A minibinder for a Natrialbaceae thioesterase superfamily protein

The starting design was a three-helix minibinder of 74 residues, modelled with its first two helices lying against a thioesterase superfamily protein from Natrialbaceae.

Target sequence: MTTESIEQQSSFIETFVTRSEYLSWLDVCIEEEGRESVTASLPASEHVFNPAQGTTPAINGGVISSLVDVAGGFAIWTACTDEQIQLTTTDMNVSFLQPARTDLTATAEVVKIGDTIGVAEIVVESASKADPVATGRTTYYIDSDSEQD

Starting binder: DPAEAIAQLMVEVRDRLKALGVSREDRRTVLHGAQRRLKEALVTEAAAARYMRDREARLDAMIRELIEAVRAAR

This is the structural model for those sequences.
């Protein structure tokens, strides 16, 4: 398969990650951009861990939730044809299944996309574990009237 | 624009790693390293312009070094 046209394309998602101080502080990295899906990861750096309290520390649940939210939003974005959309998270459900202590990878897929509502489903894995460490379901308001920016 | 330059380079890194047949696990580690190095190198418009002038050689060297580092840590 030829990739010539892909080599010339810029990625909104990569640009968003690079320009976001928050996502940059988390070191979020994009592993894959698919059709209606995204795989994003972040390393288990010391600043994402809860403090030790006599037990082995684990990654903060809010960090996992942030990865769920951003990966879900990116998955919705890959399903939209208009490059000038804005997404606003309207709901997020995260189930924390087990402690995470190594690099995180979130795979997000679109569940449903309409004119103004997108729903994504996310699975979070940690490098050292076979089973997921978290799952999520997220809903976004899709605002495609963004030319006033 | 440094952010857009970094974004273009990261897409190219992903593509080159796949073409080289690097495993998914190793690609993840290399991508994190590449992102860090590119953010440190492309801080200003001038630095981004200098990097892009010599992008082929710089990407080749960076990717090679990161792959070697991942394999040495096994």
């Amino acid at each position: 398969m030829t990739t010539e046209s892909i080599e010339q394309q810029s990625s909104f998602i990569e640009t968003f990650v690079t320009r976001s101080e928050y996502l940059s502080w988390l070191d979020v990295c994009i592993e894959e951009e698919g059709r209606e899906s995204v795989t994003a990861s972040l390393p288990a750096s010391e600043h994402v861990f809860n403090p030790a309290q006599g037990t082995t520390p684990a990654i903060n649940g809010g960090v996992i939730s942030s990865l769920v939210d951003v990966a879900g939003g990116f998955a919705i974005w890959t399903a939209c044809t208009d490059e000038q959309i804005q997404l606003t998270t309207t709901d997020m459900n995260v189930s924390f299944l087990q402690p995470a202590r190594t690099d995180l990878t979130a795979t997000a897929e679109v569940v449903k996309i309409g004119d103004t509502i997108g729903v994504a489903e996310i699975v979070v894995e940690s490098a050292s574990k076979a089973d997921p460490v978290a799952t999520g379901r997220t809903t976004y308001y899709i605002d495609s009237d963004s030319e006033q920016d | 624009d440094p952010a857009e330059a970094i974004a273009q380079l990261m897409v190219e890194v992903r593509d080159r790693l796949k073409a080289l047949g690097v495993s998914r696990e190793d690609r993840r580690t290399v991508l994190h390293g590449a992102q860090r190095r590119l953010k440190e190198a492309l801080v200003t418009e001038a630095a981004a312009a200098r990097y892009m002038r010599d992008r082929e050689a710089r990407l080749d060297a960076m990717i090679r070094e990161l792959i070697e580092a991942v394999r040495a840590a096994r």

Along helix 1, the binder's A3, I6 and A7 rested on a target helix running from E14 to R19, while its R14 and K18 reached an acidic strand at E31 to E33. Helix 2 set R28, L31, H32, Q35 and K39 against that strand and its surroundings, and helix 3 stayed clear. Nothing was measured at the bench, so every structure and outcome here came from computation.

1. We began with A7G/Q35R/E45P. The binder's A7 had rested on target E14 and T15, Q35 had touched C29 and hydrogen-bonded to the V28 backbone, and E45 had no lasting contact. The mutant scored above the start and became the current lead, carrying all three mutations forward. G7 only grazed the target, while R35 formed a salt bridge with target E14, hydrogen-bonded to its backbone and to T18, and lay against V17. That long, positive side chain seemed the likeliest source of the gain, though the mutations were not separated.

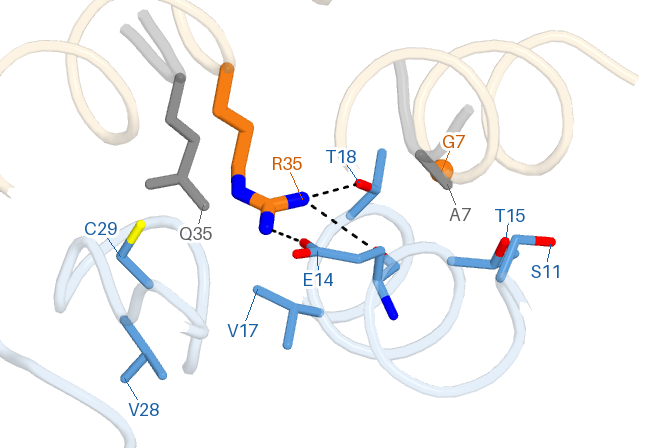
Q35R and A7G near target E14, T15, V17 and T18, with old side chains in gray, new ones in orange and target residues in blue. These views use one predicted model apiece and draw its polar contacts as dashes; the text counts only contacts that most of the models share.

2. R28Y replaced a helix 2 arginine that had paired with target E31, touched S41 and hydrogen-bonded to T105. It scored far below the current lead. The tyrosine still lay against E31 and S41, and it reached D103 and the L42 backbone, but the salt bridge and the bond to T105 were gone. Beside these acidic residues, a neutral ring was probably a poor substitute for a positive charge.

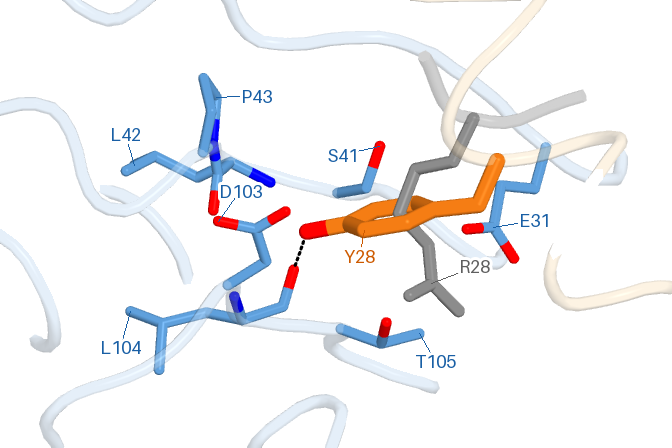
R28Y with target E31, S41, L42, D103 and T105.

3. Next came Q8Y/R14W/H32S. In the binder, Q8 had brushed target S11, R14 had bridged E14 and E33 and bonded to the I30 backbone, and H32 had sat among D27, C29 and P43. The combination was predicted to destabilize the complex severely, leaving no reliable placement for the binder. Losing the arginine's charge was a plausible cause, but the smaller residue at 32 or the larger one at 8 could have contributed.

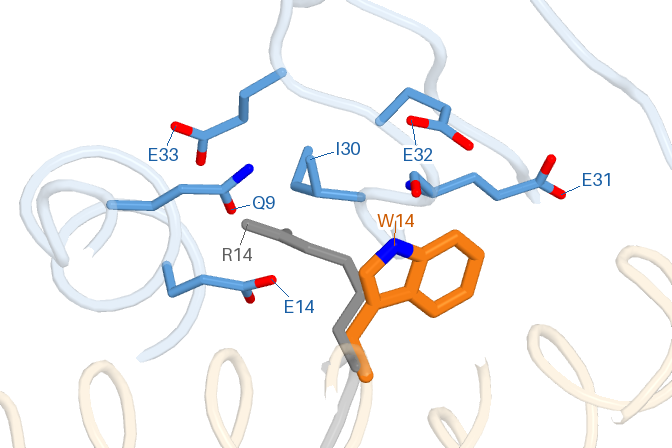
R14W overlaid on the earlier design's pose, near target E14, I30, E31 and E33.

4. With I6H, a helix 1 isoleucine that leaned on target T18 became a polar ring. This mutant fell far below the current lead. The histidine kept the contact and added a hydrogen bond to T18, yet the binder's R35 lost its bond to the target E14 backbone, and K39 lost its bond to S24. The new ring may have disturbed how helix 2 settled nearby, at a cost its own hydrogen bond could not repay.

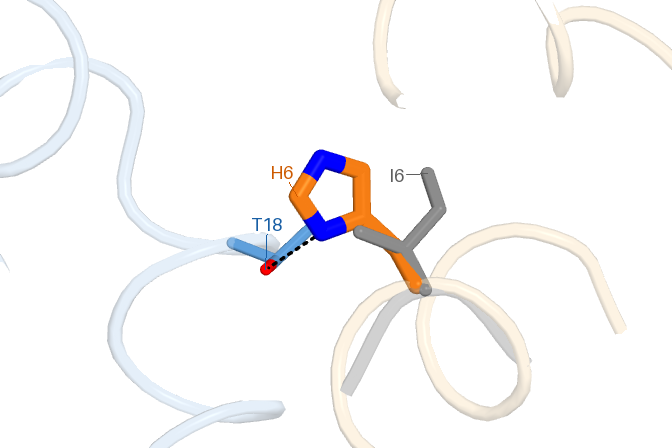
I6H beside target T18.

5. M10W/K18E/K39R changed both contacting helices. The binder's M10 had touched target E14, K18 had paired with E32, and K39 had hydrogen-bonded to S24 and the T18 backbone. The score dropped far below that of the current lead, and no trustworthy pose emerged. Glutamate at 18 would have faced a like charge and tryptophan at 10 might have crowded the interface, but no single mutation could be blamed.

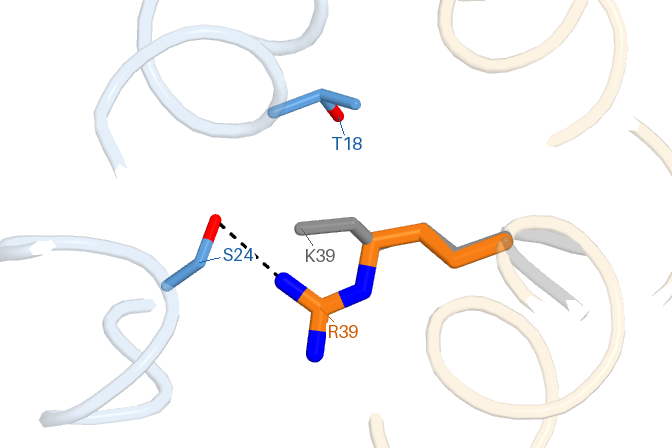
K39R with target T18 and S24.

6. A3P altered the start of helix 1, where alanine had sat against target T18 and R19. It was predicted to destabilize the complex. Proline touched the same residues, but the binder's R35 gave up its salt bridge and backbone bond to target E14 and bonded to S24 instead. Perhaps the rigid ring shifted the fit enough to draw that arginine away from its acidic partner.

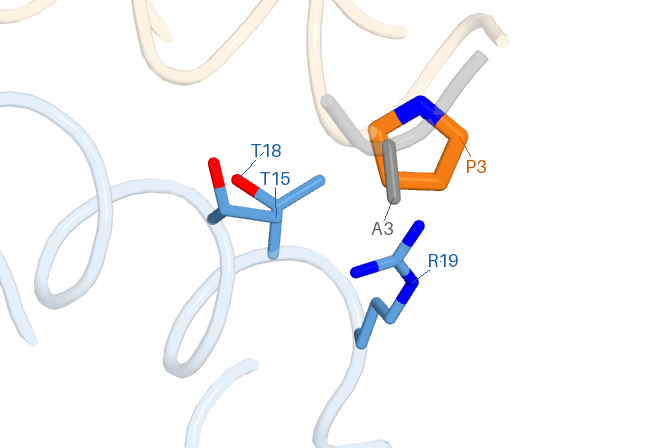
A3P near target T15, T18 and R19.

7. In D15N, the binder's aspartate, which had only skimmed target Q9, became its neutral amide. The mutant scored above the current lead and replaced it, so N15 was carried forward. The asparagine skimmed Q9 just as lightly, and the binder's R28 lost its contact with S41, so the contacts did not explain the gain. Removing a negative charge near an acidic surface was one possible reason.

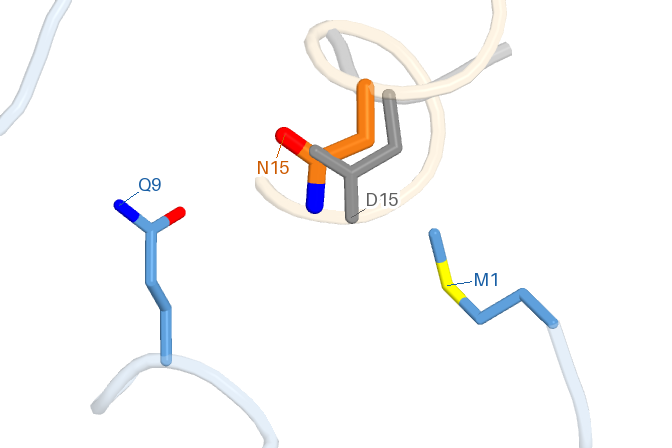
D15N with target M1 and Q9.

8. R35H/V43T/E68R combined two positions lacking steady target contact with binder R35, which had engaged target E14, V17 and T18. Together, the mutations scored below the current lead. H35 kept a hydrogen bond to T18 and touched C29, but no longer reached E14 or V17, and the binder's K39 lost its bond to S24. A shorter, mostly neutral side chain at 35 could account for this, although the other two mutations were not ruled out.

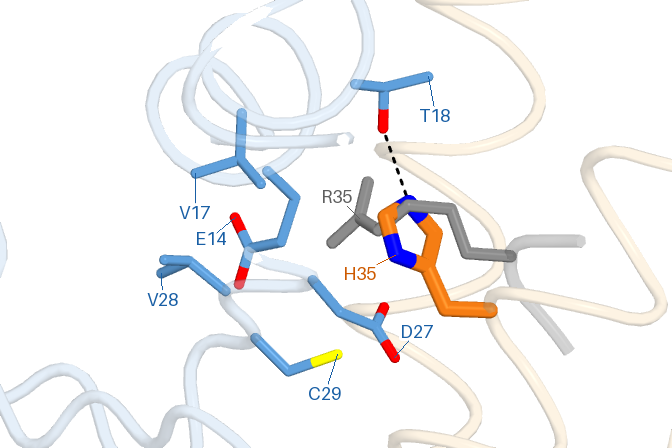
R35H among target E14, V17, T18 and C29.

9. K18R exchanged one positive residue for another where the binder had formed a salt bridge with target E32. The score was essentially unchanged, and the lysine stayed. Arginine made only glancing contact with E31 and E32, which suggested that this particular bridge mattered little, at least while a positive charge remained nearby.

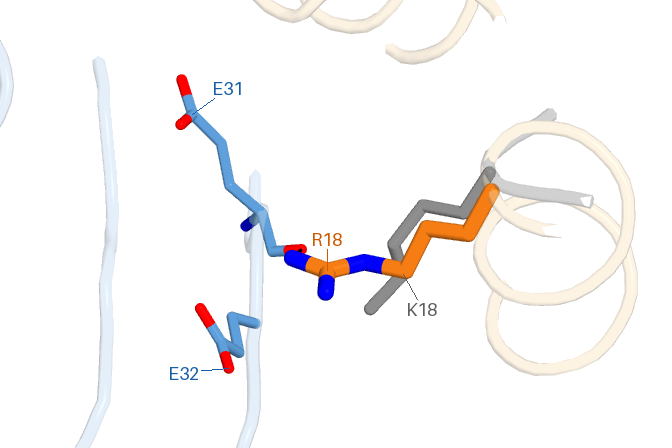
K18R near target E31 and E32.

10. A69E put a charge on helix 3, in place of an alanine with no persistent target contact. It scored level with the current lead and was not kept. The glutamate found no partner either, and was presumably too far from the acidic site to be repelled.

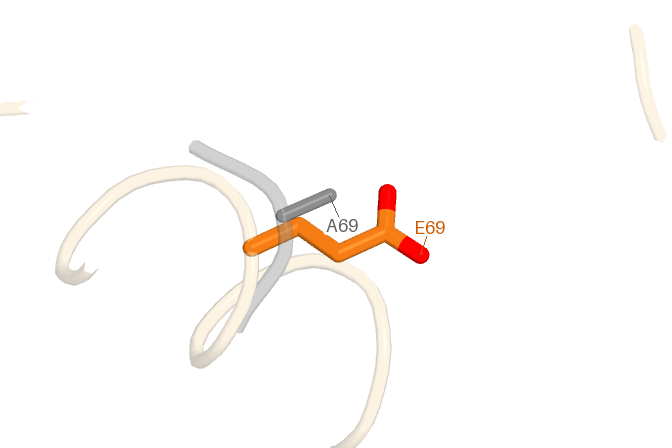
A69E, with no target residue close enough to draw.

11. D54E lengthened an acidic helix 3 side chain that had stayed off the target. The predicted stability of the complex hardly moved, and the current lead stood. With the same charge and still no contact, the glutamate probably gave the target nothing new to respond to.

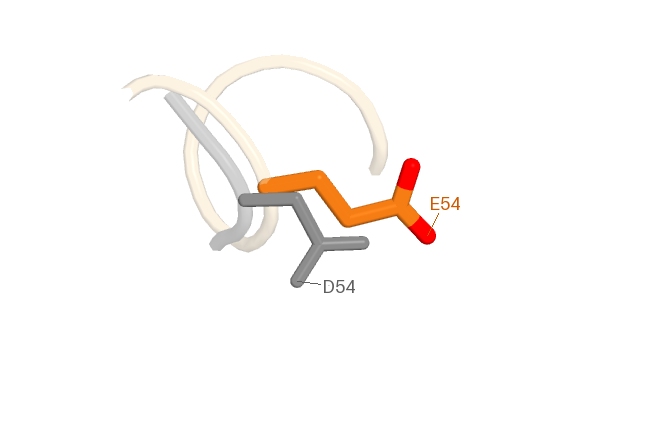
D54E, with no target residue near enough to show.

12. Then came E4R/L31V/R35E. The binder's E4 had paired with target R19, L31 had rested on C29, and R35 had held E14, V17 and T18. This mutant scored far below the current lead, and the binder could not be placed with confidence. Each charge reversal would have turned an attraction into a repulsion, and valine shortened a nonpolar contact, but their shares in the loss were unknown.

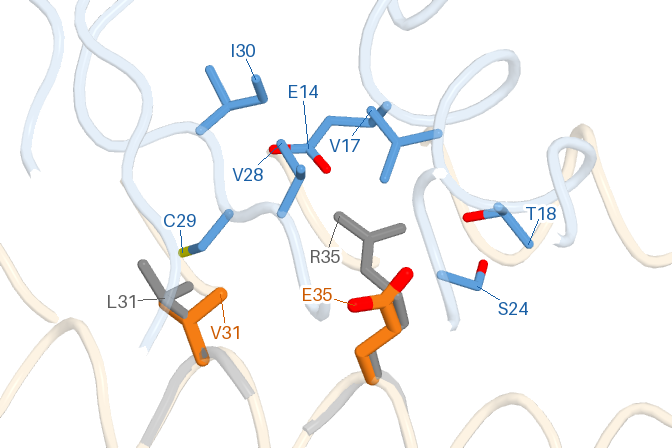
R35E and L31V superimposed on the earlier design's pose, near target E14, V17, T18 and C29.

13. T29R replaced a helix 2 threonine that had no regular contact with the target. The result was about even with the current lead, which was retained. The new arginine did not engage the target, and the neighbouring binder residue R28 lost its hydrogen bond to T105. That loss came at no evident cost, hinting that the E31 salt bridge was the more valuable part of R28's role.

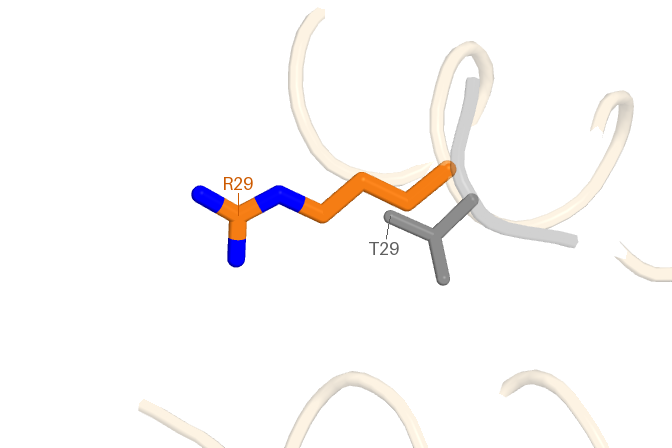
T29R, with no target residue within drawing range.

14. G7K introduced a long side chain where the binder's glycine had lain just within reach of target S11, E14 and T15. The mutation was predicted to destabilize the complex greatly, and it yielded no dependable pose. Although a positive charge near E14 might have looked attractive, the helices probably passed too close here to admit a lysine. Both glycine and alanine had fitted.

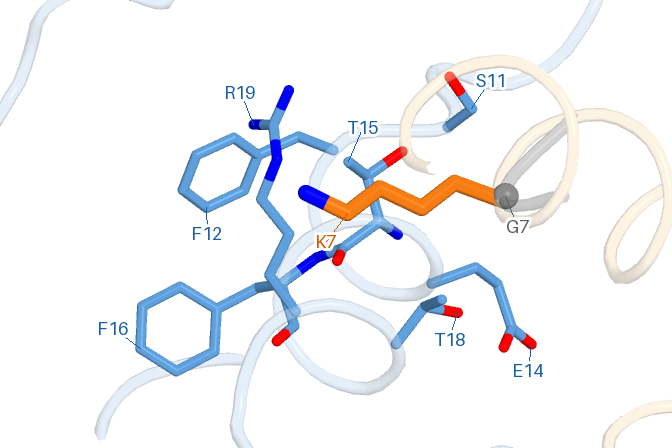
G7K laid onto the earlier design's pose, facing target S11, E14, T15 and T18.

15. E4Q/G7Y/R28N changed the binder's partner for target R19, the glycine facing E14 and T15, and the arginine bound to E31 and T105. The mutant landed far below the current lead, with its binding arrangement unresolved. The neutral amides could not form salt bridges, and tyrosine at 7 would likely have met the same crowding as lysine. Any of these might have contributed.

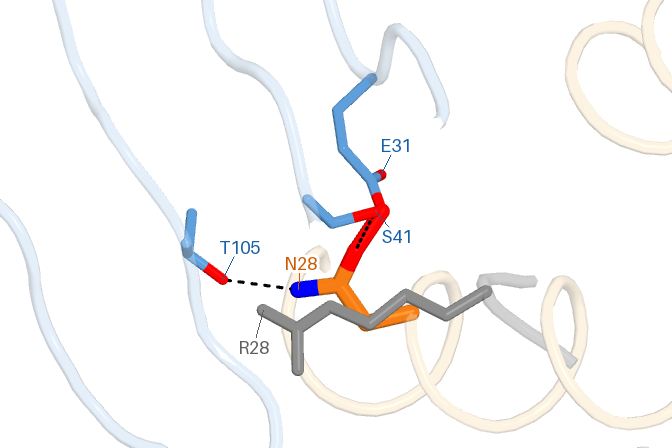
R28N with target E31, S41 and T105.

16. R35L, on its own, put a nonpolar residue in place of the binder arginine that had engaged target E14, V17 and T18. A large destabilization of the complex was predicted, and no convincing pose remained. Leucine might have suited V17, but it could offer neither charge nor hydrogen bonds to E14 and T18. Since glutamine and histidine had both allowed a pose, this position appeared to need polar bonding, best supplied by arginine.

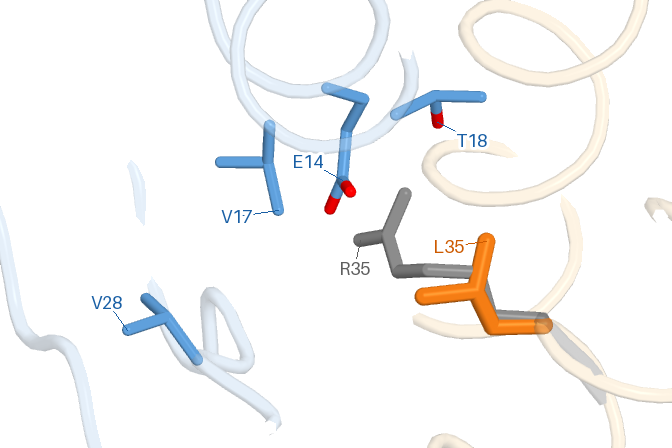
R35L overlaid on the earlier design's pose, near target E14, V17 and T18.

17. R14E reversed the charge of a binder arginine that had bridged target E14 and E33, hydrogen-bonded to Q9 and lain along I30 and E31. It scored far below the current lead, and the model could not settle on a placement. A carboxylate among those glutamates would be expected to repel them. The result also fitted the earlier loss with tryptophan, pointing to a need for positive charge here.

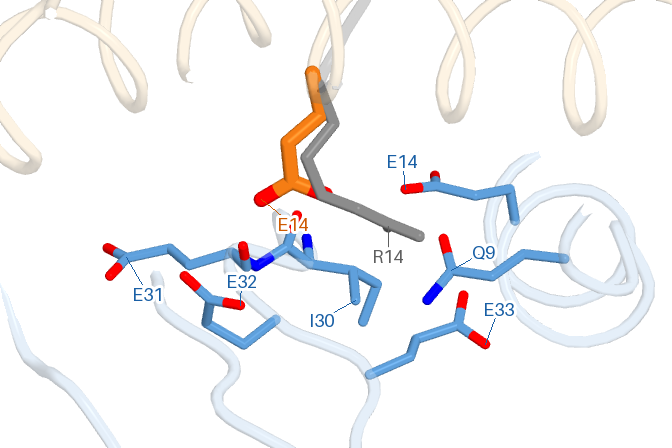
R14E superimposed on the earlier design's pose, among target Q9, E14, E31 and E33.

The best design overall was the seventh mutant, which carried A7G/D15N/Q35R/E45P relative to the start. It scored far above the starting design, and its interface was predicted with confidence.

Final binder: DPAEAIGQLMVEVRNRLKALGVSREDRRTVLHGARRRLKEALVTPAAAARYMRDREARLDAMIRELIEAVRAAR

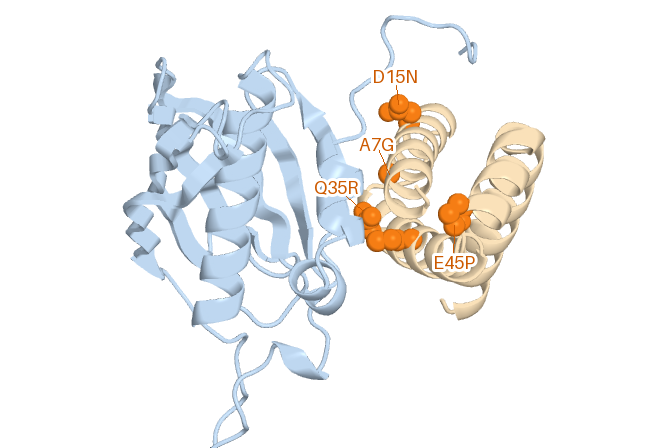
The whole final complex, with the target in pale blue, the binder in pale orange and side chains that differ from the start as orange spheres.

So what did this target want? Above all, the predictions favored arginines that reached its glutamates: binder R14 between target E14 and E33, R28 at E31, and R35 at E14, with support from V17 and T18. Replacing any one of them alone, with glutamate, tyrosine and leucine respectively, was predicted to weaken binding greatly.

Along helix 1, the predictions favored alanine over proline at 3, isoleucine over histidine at 6, a very small residue at 7, and asparagine over aspartate at 15. Binder E4 at target R19, L31 and H32 around C29, and K39 at S24 also lined the interface, but were never changed singly. Position 18 accepted lysine or arginine, and the substitutions at 29, 54 and 69 made little difference.

On these predictions, the things to avoid were negative charge facing the acidic patch, bulk at position 7, and new contacts gained at the expense of the central arginines' bonds.